Substitutions in a minibinder against a GST N-terminal domain-containing protein

The target was a GST N-terminal domain-containing protein from Streptomycetaceae: MYPSKIVTAAVLAAATAATLATAGTATAAAARTGNQPVEVVRPGQVVDTGHGVDLQLNRTDRCLGTPVAWSCKSVVDGNQPPGTVSVQTQGDATGTVYSPLYIGSGKAARMTVTEDGVTYDVQVVTLPGSPGYATGWAWGAPQSDLNDIPQVTVFDRSGAVLAQS

The starting binder was: MYIRIFRGDKWILLKIEEDDDGRFRVKIEENGVPLKELILDEEGLRKLIKKLAKSENPDKFVKEIEKL

Predicted structure:
């Protein structure tokens, strides 16, 4: 939910002043680049990212998608090496979700995705304890060049880079 | 709709369009190079997505798709 998120992009009436105008501020993502709290969920809990796309973290895999396009990637089979980050994107004319997947022992606190000169701050999501991975989501504009490669950076709480793609 | 999965310098892209009949036209690319075009029903699309997600790497996925 974002009731808390949507309105800000729109503050138009702000005639008022608009005070703060912060037209994008209450979406908060941009205003808190690098400072969004990590969301800790239970194994199997479904996270609604919006636009009909769900994210689910299990102990041994992470799933992303829609009912017809549900993709689960193992975080324990070694296909993605520890200490690395990958990204899956999914979208259409209404927008693109970017979902990084960091596998490793570091405690990811922030992730960014840059594509087409735009940097998105990811809502990081992980399991309690030391699950060995973290993932997340950020919605962005529809992509105009599907051959471009997004860049992902994962940081720990101190700001040190844990992984970069 | 599209789905891209990246690791390192490789990616697979699926471009998915639903026809009026409820079937899906899926164009598959690797690193920008077209590989295959399939017409699938919903169950076929679900199986394709599962195969992409479980493949050890893009090269294995591509080999499996070339057999179709």
């Amino acid at each position: 939910m974002y009731p808390s998120k949507i309105v800000t992009a729109a503050v138009l009436a702000a005639a008022t002043a608009a005070t703060l105008a912060t037209a994008g501020t209450a979406t908060a993502a941009a205003a808190r680049t690098g400072n969004q709290p990590v969301e800790v969920v239970r194994p199997g809990q479904v996270v609604d990212t919006g636009h009909g796309v769900d994210l689910q973290l299990n102990r041994t895999d992470r799933c992303l998608g829609t009912p017809v396009a549900w993709s689960c990637k193992s975080v324990v089979d070694g296909n993605q090496p520890p200490g690395t980050v990958s990204v899956q994107t999914q979208g259409d004319a209404t927008g693109t979700v970017y979902s990084p997947l960091y596998i490793g022992s570091g405690k990811a606190a922030r992730m960014t995705v840059t594509e087409d000169g735009v940097t998105y701050d990811v809502q990081v999501v992980t399991l309690p304890g030391s699950p060995g991975y973290a993932t997340g989501w950020a919605w962005g504009a529809p992509q105009s060049d599907l051959n471009d490669i997004p860049q992902v950076t994962v940081f720990d709480r101190s700001g040190a880079v844990l992984a970069q793609s | 709709m599209y789905i891209r999965i990246f690791r390192g310098d490789k990616w697979i892209l699926l471009k998915i369009e639903e026809d009026d009949d409820g079937r899906f036209r899926v164009k598959i690319e690797e690193n920008g190079v077209p590989l295959k075009e399939l017409i699938l029903d919903e169950e076929g699309l679900r199986k394709l997505i599962k195969k992409l997600a479980k493949s050890e790497n893009p090269d294995k996925f591509v080999k499996e798709i070339e057999k179709l």

All structures and binding effects here were predicted by a model, and none was measured experimentally.

The first candidate was p.Tyr2Phe/p.Arg7Glu, in the binder's first strand. Tyr2 had hydrogen-bonded to target Thr96 and Gln143, and Arg7 to target Asn79. The swap was predicted to leave a stronger binder, which became the incumbent. Phe2 lay against target Thr89, Thr96 and Leu146, while Glu7 formed a salt bridge with target Lys73. That charge pairing plausibly helped, though neither substitution was tested alone.

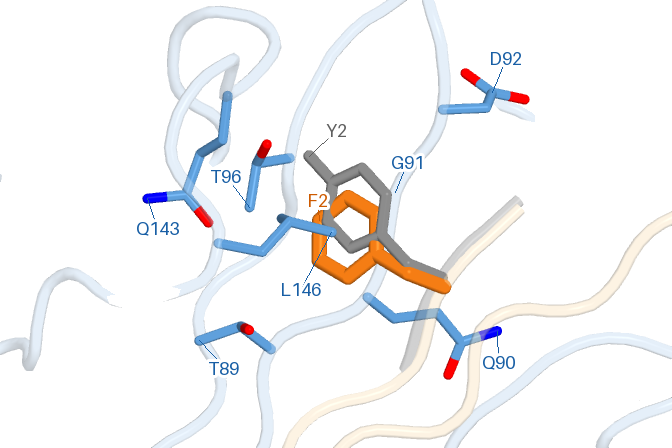
Binder p.Tyr2Phe, with the old side chain gray, the new one orange, and target residues including Thr96 and Leu146 blue. In every panel, a dashed line is a polar contact in that particular model; the discussion ignores those that don't recur across predictions.

Next came p.Phe6Asn/p.Gly32Gln. Strand residue Phe6 had touched target Val87, Ile149 and Pro150, and loop residue Gly32 had grazed target Asn147. The pair left predicted binding about unchanged and was not kept. Asn6 lost target Pro150 but retained the backbone bond to Val87, which may have mattered more than the ring. Gln32 settled against target Asn147.

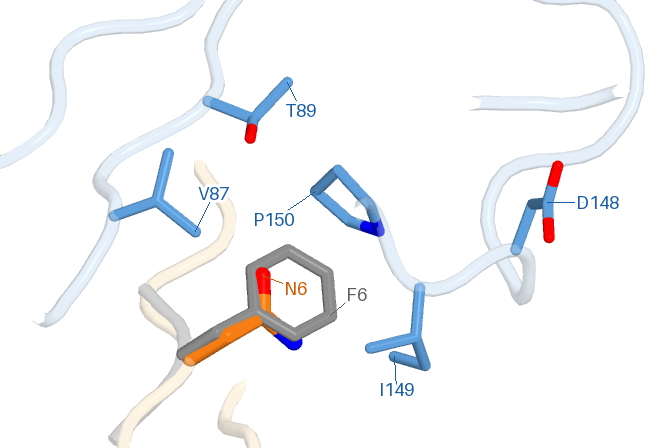
Binder p.Phe6Asn beside target Val87, Ile149 and Pro150.

In p.Arg4Leu/p.Leu13Phe, the original Arg4 had formed a salt bridge with target Glu115 and several hydrogen bonds, while second-strand Leu13 had touched target Leu146. The prediction was that binding went sharply down. Leu4 met target Leu146, Ile149 and Pro150, and Phe13 added target Asp145. A greasy side chain may have suited the polar site around position 4 poorly.

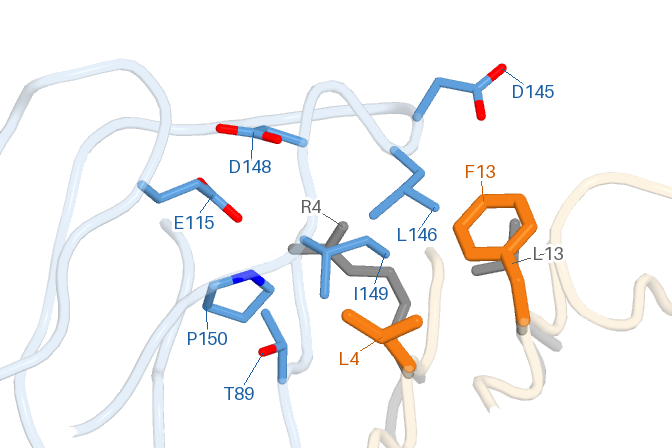
Binder p.Arg4Leu/p.Leu13Phe near target Glu115, Asp145 and Leu146.

Candidate p.Phe2Asn/p.Arg4Thr replaced the ring lying along target Thr89 to Gly91 and the arginine paired with target Glu115. It was predicted to be on par with the incumbent, which stayed. Both positions kept their backbone bonds, and binder Met1 gained target Ala69 and Gln90. The salt bridge thus appeared dispensable here, perhaps because threonine is polar and favors strands.

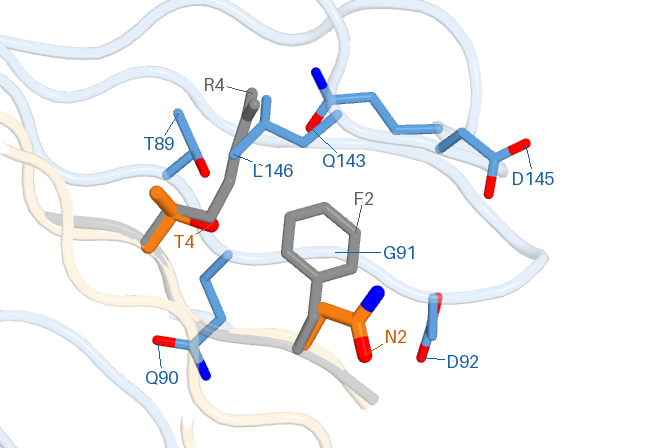
Binder p.Phe2Asn/p.Arg4Thr along target Thr89, Gly91 and Leu146.

With p.Phe2Gln/p.Ile3His, the same ring was changed along with Ile3, which had rested on target Gln88 and Gln90. Introduced into the incumbent, the pair produced a large loss in modelled binding. His3 hydrogen-bonded to target Gln88 and Gln2 touched target Gly91 and Leu146, but the binder shifted. Isoleucine's shape may have helped seat the strand.

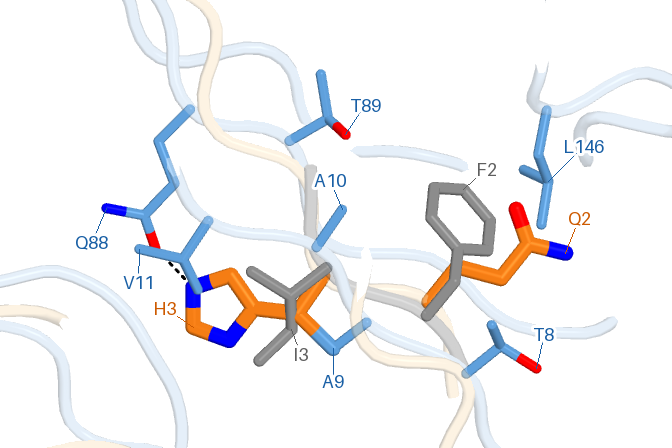
Binder p.Phe2Gln/p.Ile3His with target Ala10, Gln88 and Leu146.

Candidate p.Phe2Met/p.Ala53Gly altered that ring and helix residue Ala53, which had touched target Ser71 and Cys72. Computed against the incumbent, the outcome was positive for binding, and both substitutions were carried forward. Met2 kept only the backbone bond to target Gly91, Gly53 skimmed the surface, and binder Ile49 gained target Trp70. Removing the methyl group may have let the helix settle, though its effect was not isolated.

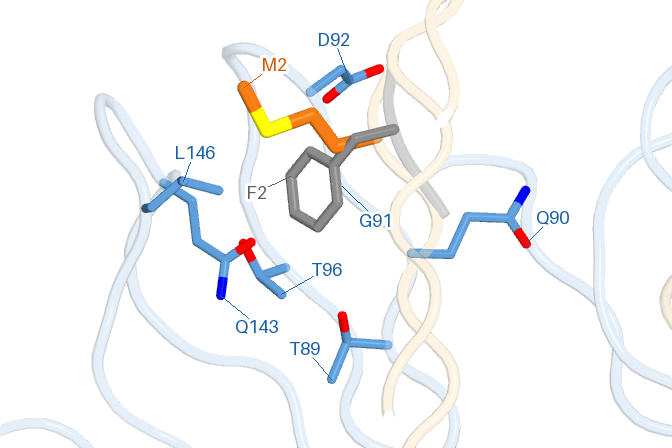
Binder p.Phe2Met near target Gly91, Thr96 and Leu146.

In p.Glu7Ser/p.Gly53Phe, Glu7 had paired with target Lys73, and Gly53 had lightly brushed target Ser71 to Lys73. The swap was expected to leave a much weaker binder. Ser7 made no lasting contact, while Phe53 pressed against target Ser71, Cys72 and Gln88. The lost salt bridge and the bulk beneath the helix were both plausible causes.

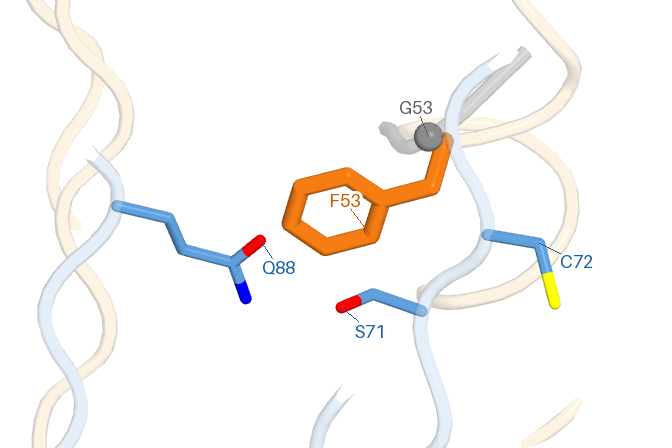
Binder p.Gly53Phe beside target Ser71, Cys72 and Gln88.

Candidate p.Ile3Tyr/p.Ile49Tyr replaced the strand isoleucine on target Gln88 and Gln90 and the helix isoleucine on target Ala69, Trp70 and Ser71. It greatly weakened predicted binding. Tyr3 retained only target Gln90, and Tyr49 only target Ala69, suggesting that large rings fitted less well than compact, branched side chains.

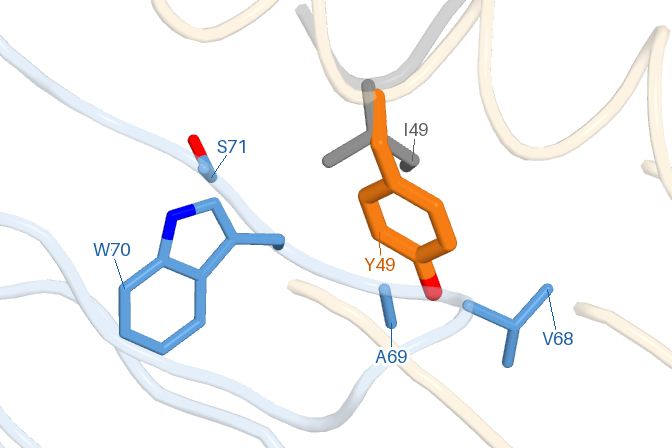
Binder p.Ile49Tyr beside target Ala69, Trp70 and Ser71.

Before p.Phe6Leu/p.Glu7Thr, Phe6 had covered target Val87, Ile149 and Pro150, and Glu7 had reached target Lys73, Gln80 and Ser86. The model's call was that binding went down. Leu6 lost target Pro150, and Thr7 found no stable partner. Since position 6 had tolerated asparagine, losing the glutamate seemed the likelier cause.

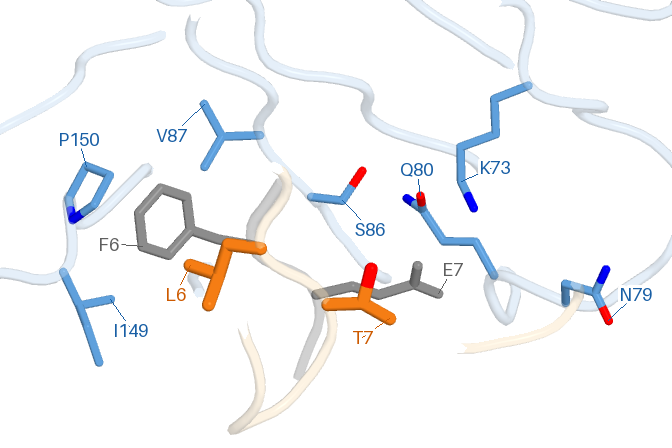
Binder p.Phe6Leu/p.Glu7Thr with target Lys73, Val87 and Pro150.

Candidate p.Met1Lys/p.Gly53Ile changed Met1, which had touched target Ala69 and Gln90, and the helix glycine facing target Ser71. It was predicted to be a far poorer binder than the incumbent. It could not be placed reliably, so no contacts explained the result, although crowding at position 53 was again possible.

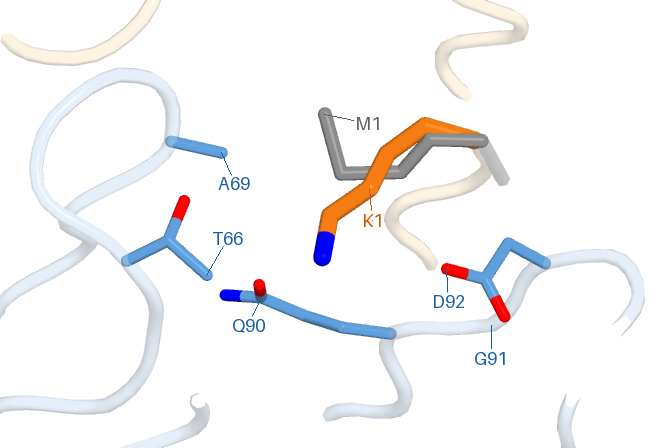
Binder p.Met1Lys with target Ala69 and Gln90.

In p.Lys54Arg/p.Glu56Ile, helix residue Lys54 had grazed target Cys72 and Asn79, and loop residue Glu56 had leaned on that asparagine. The pair produced no net change in computed binding and was not kept. Arg54 still skimmed target Cys72 and Ile56 still met Asn79, suggesting that this loop contact needed no charge.

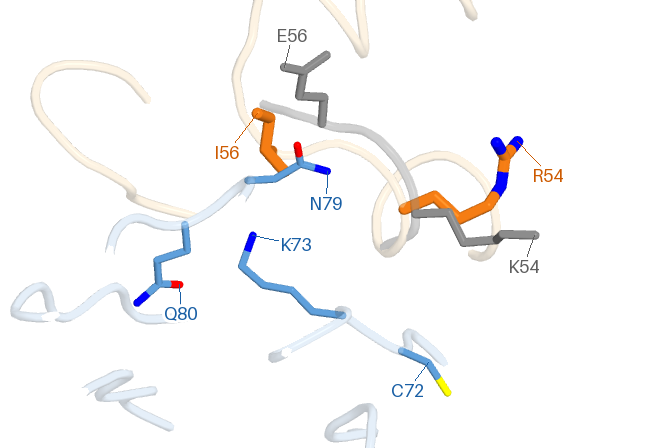
Binder p.Lys54Arg/p.Glu56Ile near target Cys72 and Asn79.

Next was p.Ile3Glu/p.Leu45Ala. Ile3 had contacted target Gln88 and Gln90, while helix residue Leu45 had scarcely reached target Val68. The computed outcome was strongly negative for binding. No dependable placement emerged, leaving the cause uncertain. A charge at position 3 or poorer packing within the binder could have contributed.

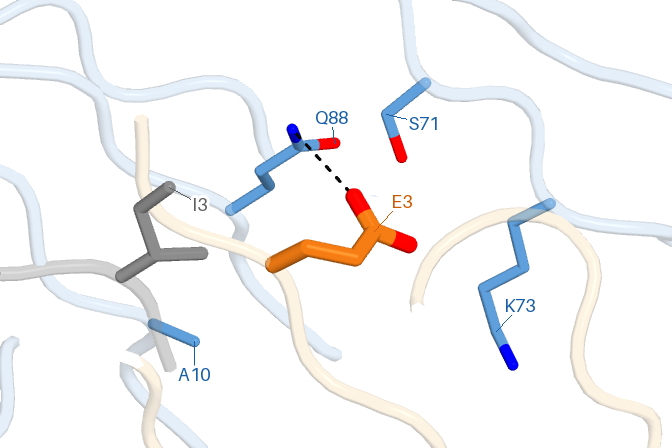
Binder p.Ile3Glu, with the old binder laid onto the new pose, near target Ser71, Lys73 and Gln88.

Candidate p.Met2Ala/p.Glu7Tyr replaced Met2, bonded through its backbone to target Gly91, and the glutamate paired with target Lys73. The swap was predicted to leave a weaker binder. Ala2 touched target Leu146, and Tyr7 lay on target Gln80 and Pro81. That packing apparently did not make up for the salt bridge.

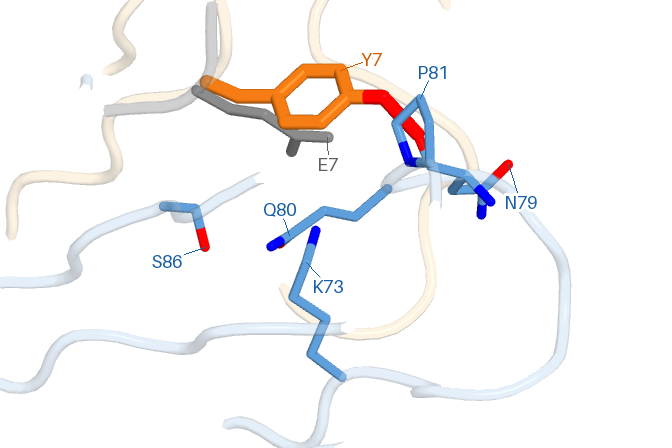
Binder p.Glu7Tyr near target Lys73, Gln80 and Pro81.

In p.Arg4Met/p.Glu56Arg, Arg4 had bonded to target Thr89, Gln143 and Glu115, and Glu56 had touched target Asn79. The pair severely weakened modelled binding. Met4 reached target Pro150 but lost the side-chain bonds, while Arg56 added a backbone hydrogen bond to target Asn79. As with leucine, a hydrophobic residue at position 4 was the likelier problem.

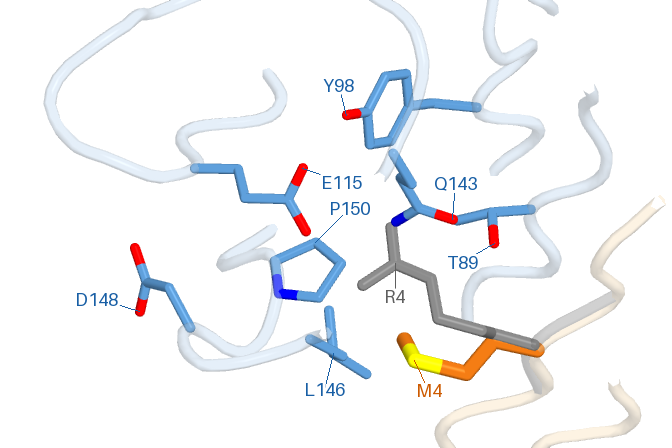
Binder p.Arg4Met among target Thr89, Glu115, Gln143 and Pro150.

Candidate p.Trp11Met/p.Asp20Pro changed second-strand Trp11, which had touched target Ile149, and a loop residue without a regular target partner. Predicted binding was flat, and the incumbent stayed. Neither new residue held a contact, so the tryptophan's contribution was probably small.

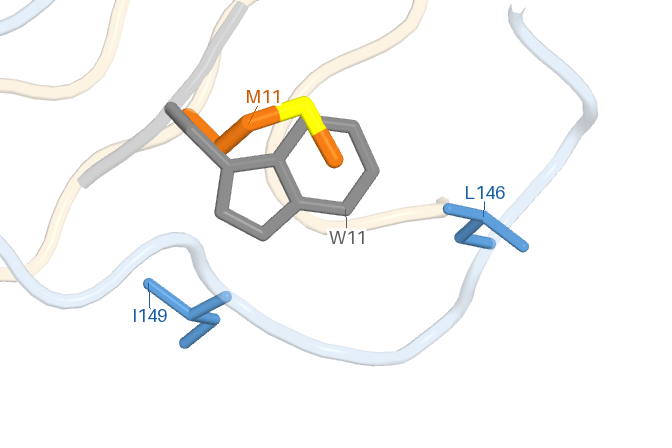
Binder p.Trp11Met near target Leu146 and Ile149.

Before p.Ile3Leu/p.Phe6Tyr, Ile3 had rested on target Gln88 and Gln90, and Phe6 on target Val87, Ile149 and Pro150. The model made this a much poorer binder than the incumbent. Those contacts survived, Tyr6 hydrogen-bonded to the backbone of target Asp148, and binder Glu7 lost target Ser86. The contacts did not explain so large a drop, though altered branching or the cost of burying a hydroxyl might have.

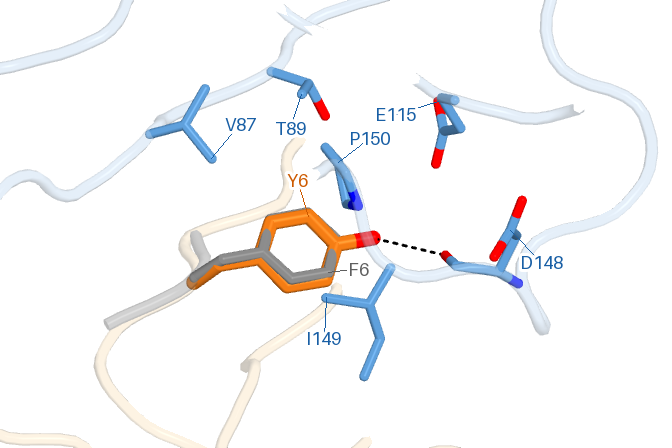
Binder p.Phe6Tyr beside target Val87, Asp148 and Pro150.

In p.Met2Phe/p.Lys50Glu, Met2 had offered only its backbone bond to target Gly91, and helix residue Lys50 had brushed target Trp70. The pair produced a gain in predicted binding and became the incumbent. Phe2 spread across target Thr89 to Gly91, Thr96, Gln143 and Leu146, and binder Arg4 regained bonds to the backbone of target Leu146 and Asp148. Glu50 remained marginal, so the ring seemed the likelier contributor, though a charge effect could not be excluded.

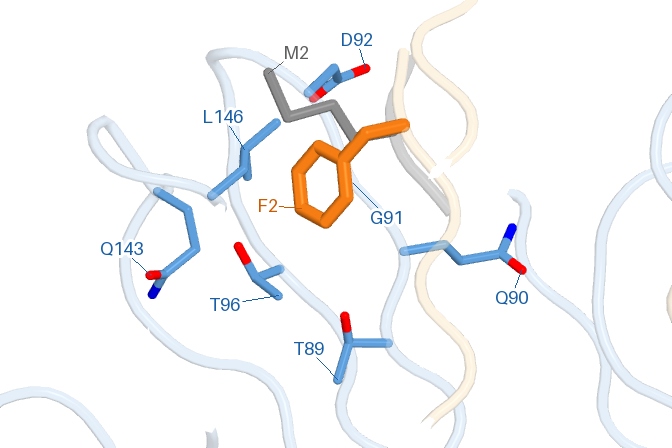
Binder p.Met2Phe among target Thr89, Thr96, Gln143 and Leu146.

Candidate p.Ile5Val/p.Phe6Leu trimmed Ile5, which had touched target Gln88, and the ring on target Val87, Ile149 and Pro150. The computed outcome was flat for binding, and the pair was not kept. Val5 still met target Gln88, and Leu6 lost only target Pro150, so smaller hydrophobic residues apparently sufficed.

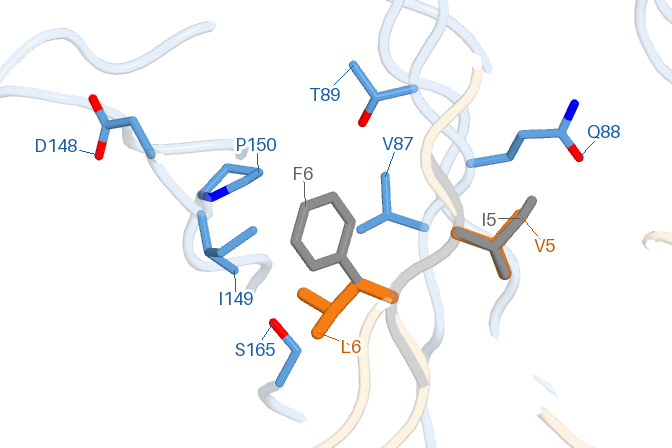
Binder p.Ile5Val/p.Phe6Leu beside target Val87, Gln88 and Ile149.

In p.Gly32Ser/p.Ile49His, Gly32 had grazed target Asn147, and Ile49 had covered target Ala69 to Ser71. The swap was expected to leave a weaker binder. Ser32 stayed peripheral, while His49 kept target Ala69 and made a backbone hydrogen bond to Ser71 but lost Trp70. Reduced nonpolar packing by the helix was the probable cost.

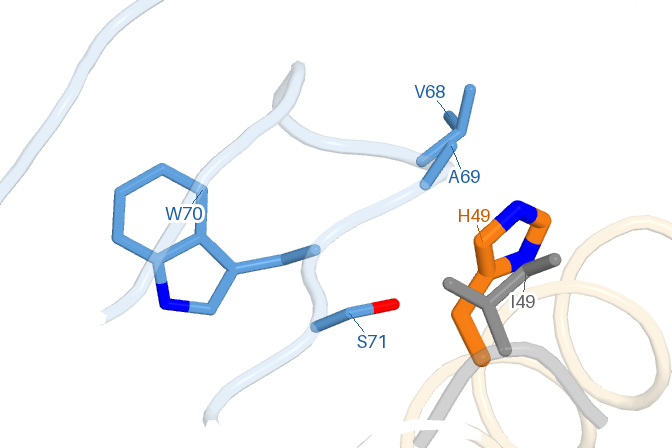
Binder p.Ile49His beside target Ala69, Trp70 and Ser71.

The best design carried p.Tyr2Phe/p.Arg7Glu/p.Lys50Glu/p.Ala53Gly and was predicted to bind far better than the start, with a confidently modelled interface: MFIRIFEGDKWILLKIEEDDDGRFRVKIEENGVPLKELILDEEGLRKLIEKLGKSENPDKFVKEIEKL

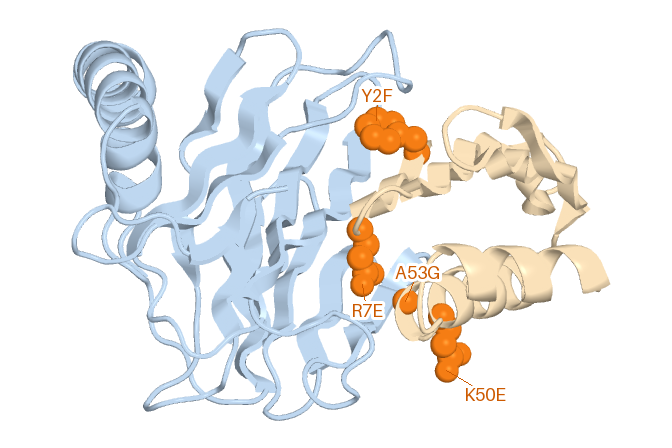
The final complex, with the target pale blue, the binder pale orange and side chains differing from the start as orange spheres.

The predictions favored a binder strand whose positions 2, 4 and 6 paired through the backbone with target Gly91, Thr89 and Val87. The preferred side chains were phenylalanine at 2 for broad packing, isoleucine at 3 against target Gln88 and Gln90, arginine at 4 toward target Glu115, and glutamate at 7 toward target Lys73. Positions 2, 5 and 6 tolerated some smaller residues, and position 4 tolerated threonine. On the helix, the predictions favored isoleucine at 49 over target Ala69 to Ser71 and very little bulk at 53. They disfavored replacing Ile3 or Glu7, leucine or methionine at 4, rings at 49, large residues at 53 and possibly tyrosine at 6. Because substitutions always came in pairs, each of these preferences remained an inference.